# Substitutions in a nanobody against a DUF305 domain-containing protein

The target was a DUF305 domain-containing protein from Pseudomonadota.

Target sequence: MSDVNYMRAMIPHHSIAVLTSIQAHIRDPRVRELADDSIEAQVREIAQMKRLIAELEQNPPPQLHPTCLHGCALNQLNGLRSGT

Starting nanobody (VHH), numbered sequentially along the chain: QVQLQESGGGLVQAGGSLRLSCAASGSISSIYVDGWYRQAPGKEREFVAGILDDGTTHYADSVKGRFTISRDNAKNTVYLQMNSLKPEDTAVYYCAVIDLEKLLQRRSPLSAYVYWGQGTQVTVSS

Every structure and outcome here is a computational prediction, judged at the binding interface, and none was measured.

## CDR2 and the target's helical surface

The short version for the first candidate, L52W in the binder's CDR2, was that it likely bound better than the starting design. Leucine had packed against target S15, and tryptophan kept that contact while also reaching target I46. The broad indole ring probably covered nonpolar surface that leucine was too small to reach. Although binder Y37 lost its packing against target I22, L52W was carried forward.

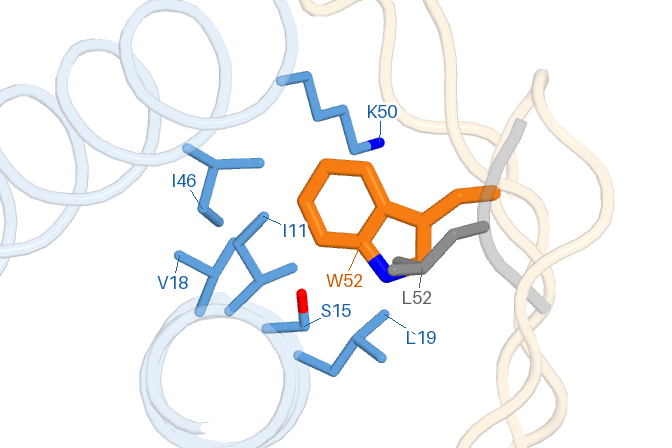
L52W beside target S15, L19 and I46, with the old side chain in gray, the new one in orange and the target's residues in blue. In every panel, a dashed line is a polar contact in that particular model; the description keeps to bonds found in a majority of the models.

## CDR3 and CDR1

Set against the best design so far, the E101G candidate was indistinguishable in predicted binding. Neither the glutamate nor the glycine at this CDR3 position made steady contact with the target, which may be why removing a whole charged side chain mattered so little. The substitution was not kept at this stage.

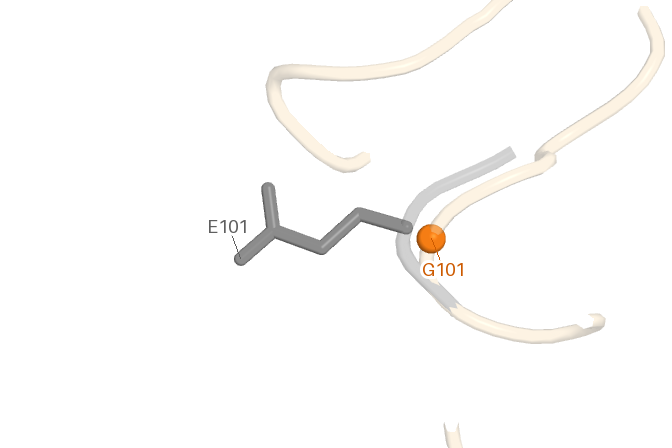
E101G, with no target residue near enough to be drawn.

With I98G, also in CDR3, the binder was predicted to hold the target less tightly. Isoleucine had packed against target I22, whereas glycine made no steady contact. Binder R106 gained a salt bridge to target E40, but this apparently did not make up for the lost hydrophobic packing or for any added looseness in the loop. I98 stayed.

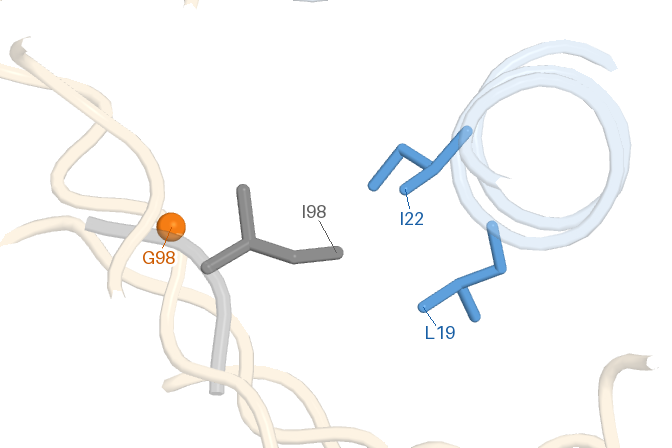
I98G with target L19 and I22.

The complex with the V33G candidate was computed to be about as tight as that of the best design so far. This CDR1 valine had only grazed target L19, and glycine gave up even that, while binder Y37 recovered its packing against target I22. A marginal contact was evidently easier to spare than the one I98 made. With no gain, valine was retained.

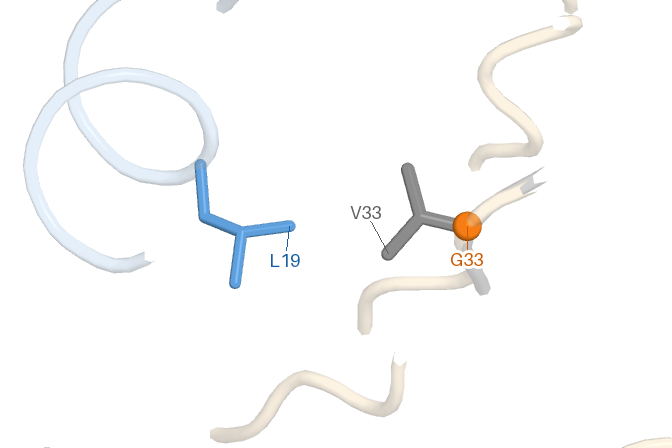
V33G with target L19.

## CDR2 near target L19 and K50

By the model's reckoning, G50S made a weaker binder and was dropped. The binder's G50, in CDR2, had lain in light contact with target L19, and the serine candidate could not be placed on the target with confidence. There may have been no room for even a small side chain, or the backbone may have needed glycine's freedom.

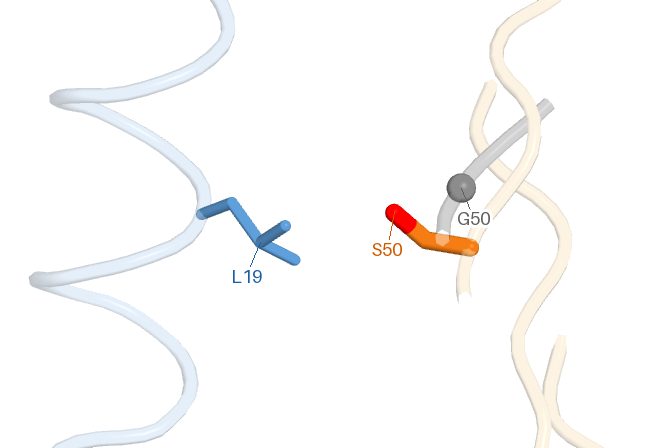
G50S with target L19.

For D54L, the verdict was likely worse binding. The binder's aspartate had formed a salt bridge with target K50, a pairing that neutral leucine cannot make. The candidate had no reliable binding pose, so its new contacts were unknown, but loss of the charge pair was a plausible cause. D54 was kept.

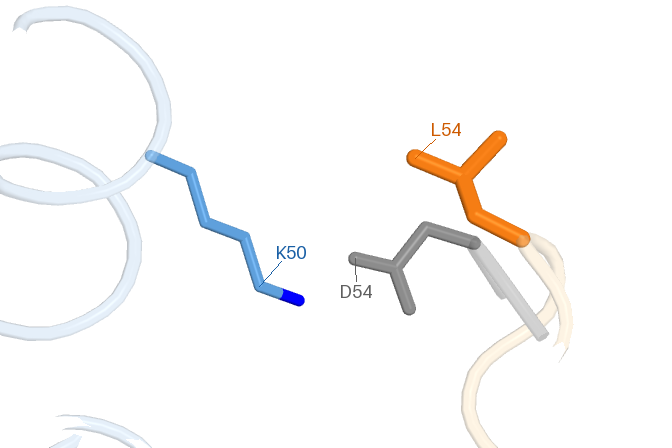
D54L with target K50, the variant overlaid on the earlier design's pose.

## CDR3 near target D36 and I39

When L110K was compared with the best design so far, its predicted binding was much the same. The binder's leucine had packed against target D36 and I39. Lysine instead donated a hydrogen bond to the backbone of target I22 and brought its positive charge close to target R32. The new bond may have been offset by that repulsion and the lost packing, and the substitution was not adopted.

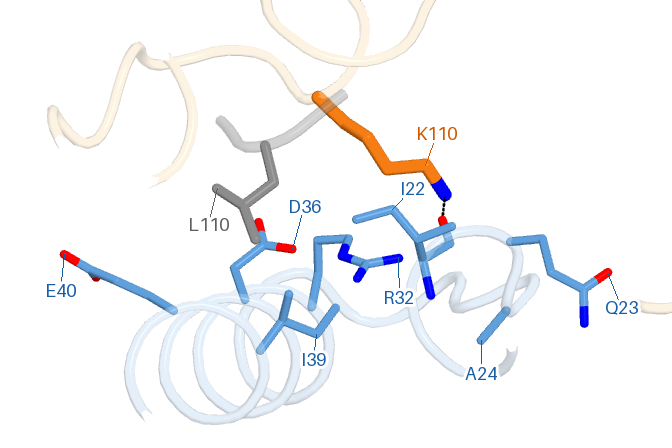
L110K among target I22, R32, D36 and I39.

## The length of CDR2

With D54S+H58N, the binder appeared in the prediction to bind less tightly. Binder D54 had paired with target K50, and binder H58 had rested on target P12, S15, I16 and L19. The candidate removed both the charge and the ring, and no trustworthy pose emerged. Either loss could have been responsible, and both substitutions were discarded.

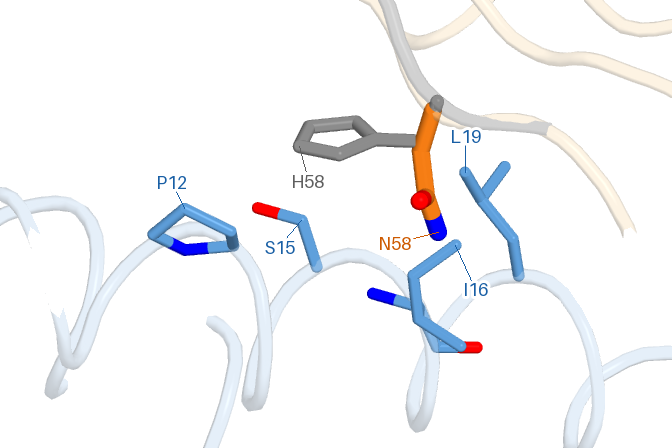
H58N with target P12, S15, I16 and L19, the variant overlaid on the earlier design's pose.

The Y59F candidate formed a complex expected to be about as tight as that of the best design so far. The binder's tyrosine had no steady contact with the target, and phenylalanine only brushed target I16. The hydroxyl group therefore seemed to matter little at this peripheral position, and Y59 remained.

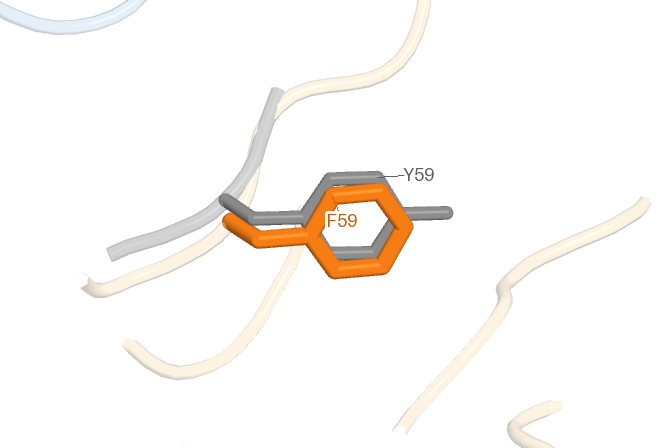
Y59F, with no target residue close enough to appear.

The model judged W52N a weaker binder than the best design so far. Tryptophan had spanned target S15 and I46, and with asparagine the pose became uncertain. Taken with the earlier gain over leucine, this suggested that binder position 52 benefited from a large, mostly nonpolar surface, which a short amide cannot supply. W52 stayed.

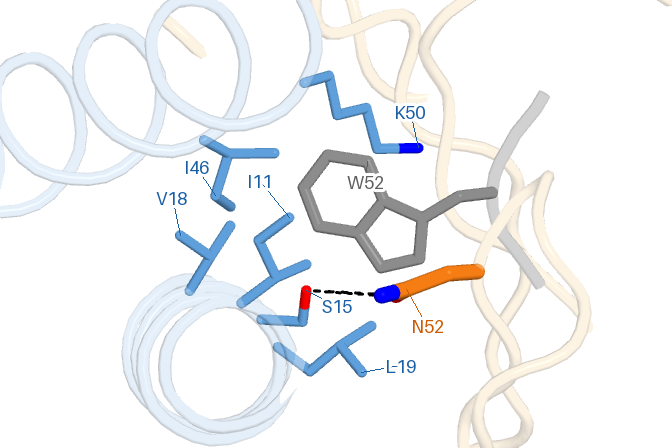
W52N beside target S15, L19 and I46.

## CDR3 near target V43 and R44

In short, L104R likely left binding unchanged. The binder's leucine had packed against target V43 and R44, while arginine made only glancing contact with target E40 and formed no salt bridge with it. That the packing could go without a clear cost suggested it had contributed little. The substitution was set aside.

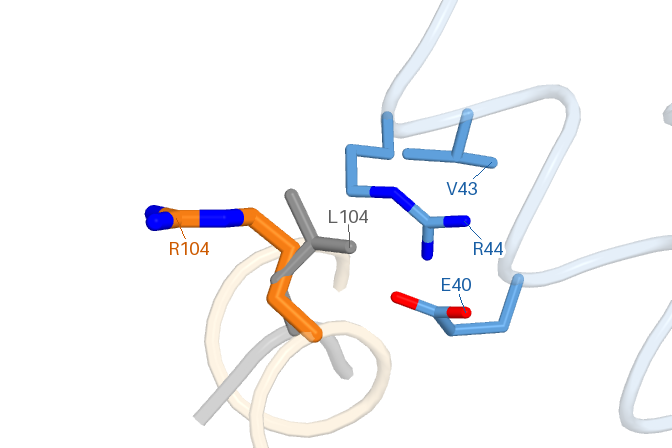
L104R with target E40, V43 and R44.

## The patch from target P12 to L19

Measured against the best design so far by prediction alone, H58F+E101G was far superior in binding. Phenylalanine at binder position 58 packed against target P12, S15, I16 and L19, just as histidine had, and position 101 still made no steady contact. Elsewhere, binder R45 gained a hydrogen bond to target Q23 and binder W52 gained one to target S15, while binder F47 lost its packing against target T20.

Because E101G alone had made no difference to the same parent design, H58F was the likelier source of the gain, although it was never tried by itself. A nonpolar ring plausibly suited this largely hydrophobic patch better than histidine, whose nitrogens are costly to bury without partners. Both substitutions were carried forward.

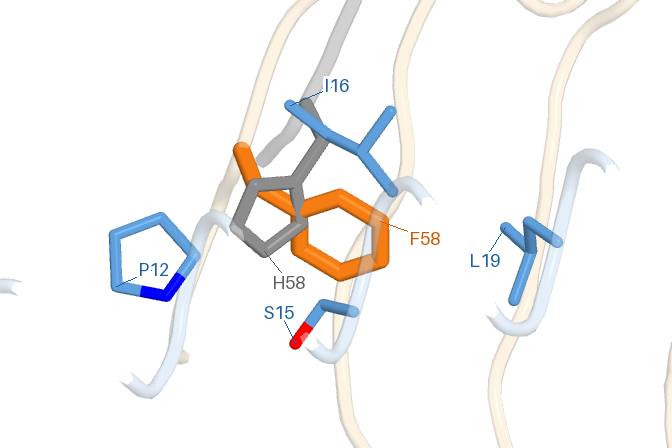
H58F with target P12, S15, I16 and L19.

With F58D+V114A, the binder was predicted to bind far less tightly, and the candidate was rejected. Binder F58 had covered the patch from target P12 to L19, and V114 in CDR3 had packed against target I22. The candidate had no dependable pose. A carboxylate is a poor match for a nonpolar patch and alanine offers less packing surface than valine, but their shares of the loss could not be separated.

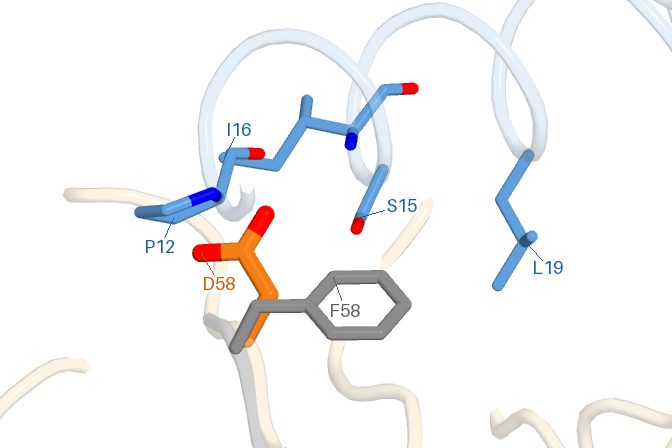
F58D with target P12, S15, I16 and L19, the variant overlaid on the earlier design's pose.

## The loops around target D36 to R44

The complex with the L104P candidate was modelled as tighter than that of the best design so far. Proline gave up leucine's packing against target V43 and R44 and made no steady contact of its own, but binder L110 gained a backbone hydrogen bond to target D36. Since arginine had also shed that packing, without benefit, the gain may have come from proline restricting CDR3 to a favorable shape. The contacts alone did not establish this. L104P was carried forward.

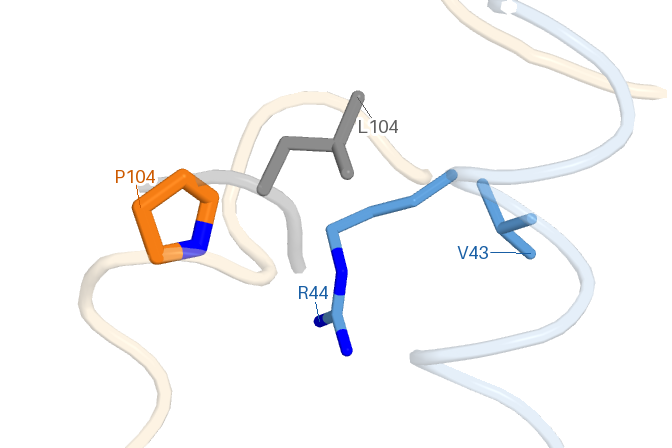
L104P with target V43 and R44.

According to the model, I31L was as good a binder as the best design so far. The CDR1 isoleucine had no steady contact with the target, and leucine just reached target V43. Exchanging similar hydrophobic side chains at the edge of the interface apparently changed little, so I31 was retained.

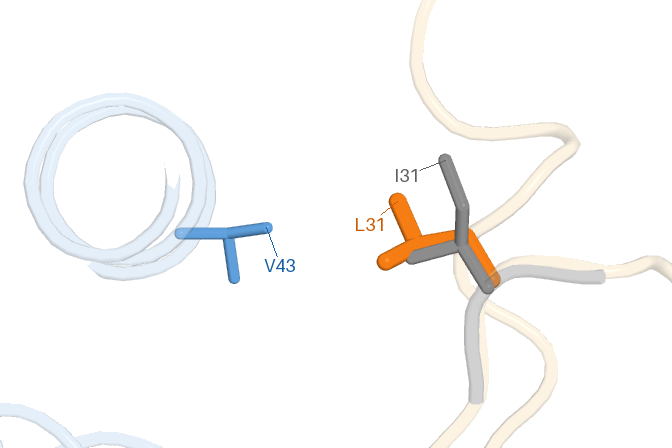
I31L with target V43.

The outcome for G50I+R106S was likely much worse binding. Binder G50 had sat lightly against target L19, while binder R106 had formed salt bridges with target D37 and E40 and also packed against E40. No confident placement was found for the candidate. Isoleucine may have crowded a position that had not tolerated serine, and S106 could not pair with the acidic residues as arginine had. Neither could be blamed alone, and neither was kept.

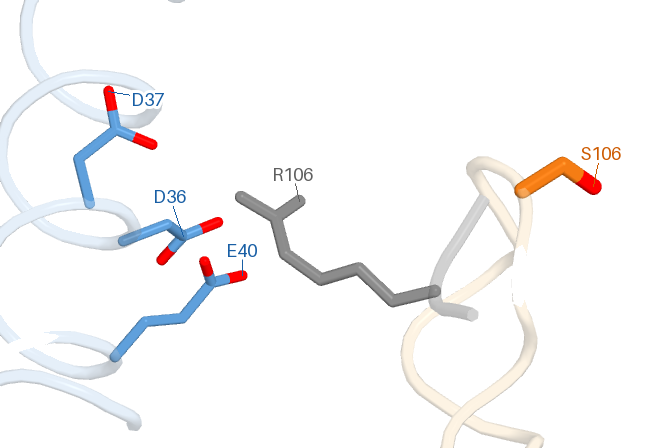
R106S with target D36, D37 and E40, the variant overlaid on the earlier design's pose.

## The resulting interface

The best design overall carried L52W+H58F+E101G+L104P. It was predicted to bind far better than the starting nanobody, with a confidently modelled interface.

Final sequence: QVQLQESGGGLVQAGGSLRLSCAASGSISSIYVDGWYRQAPGKEREFVAGIWDDGTTFYADSVKGRFTISRDNAKNTVYLQMNSLKPEDTAVYYCAVIDLGKLPQRRSPLSAYVYWGQGTQVTVSS

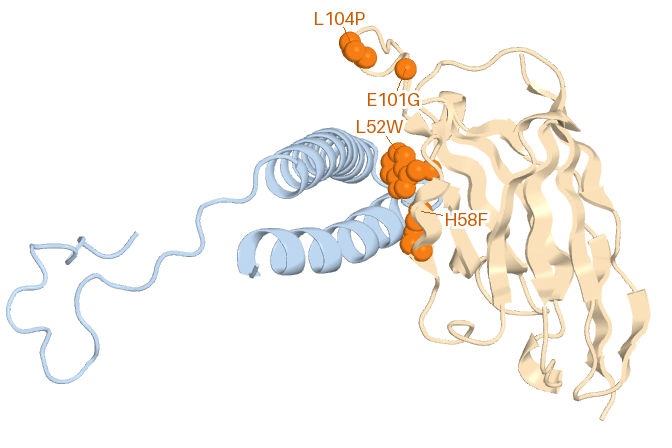
The whole final complex, with the target in pale blue, the binder in pale orange and the side chains that differ from the start as orange spheres.

The predictions favored generous nonpolar coverage of the target's helical face, with tryptophan at binder position 52 against target S15 and I46, and phenylalanine at 58 over target P12, S15, I16 and L19. Binder I98 was worth keeping against target L19 and I22. Around these, binder Y37 and F47 met target L19, V114 met target I22, and L100 and L103 met target V43, though none was varied alone.

Opposite charges flanked this packing, with binder D54 facing target K50 and binder R106 facing target D37 and E40, the evidence being more direct for D54. The predictions also favored glycine at binder position 50 and proline at 104, probably for reasons of space and loop shape. Binder positions 31, 33, 59, 101 and 110 tolerated the substitutions tried. The changes to avoid were adding a side chain at 50, stripping the one at 98, removing the charge at 54 and placing a small polar residue at 52. On the less direct evidence of paired substitutions, the predictions also argued against asparagine or aspartate in place of the ring at 58.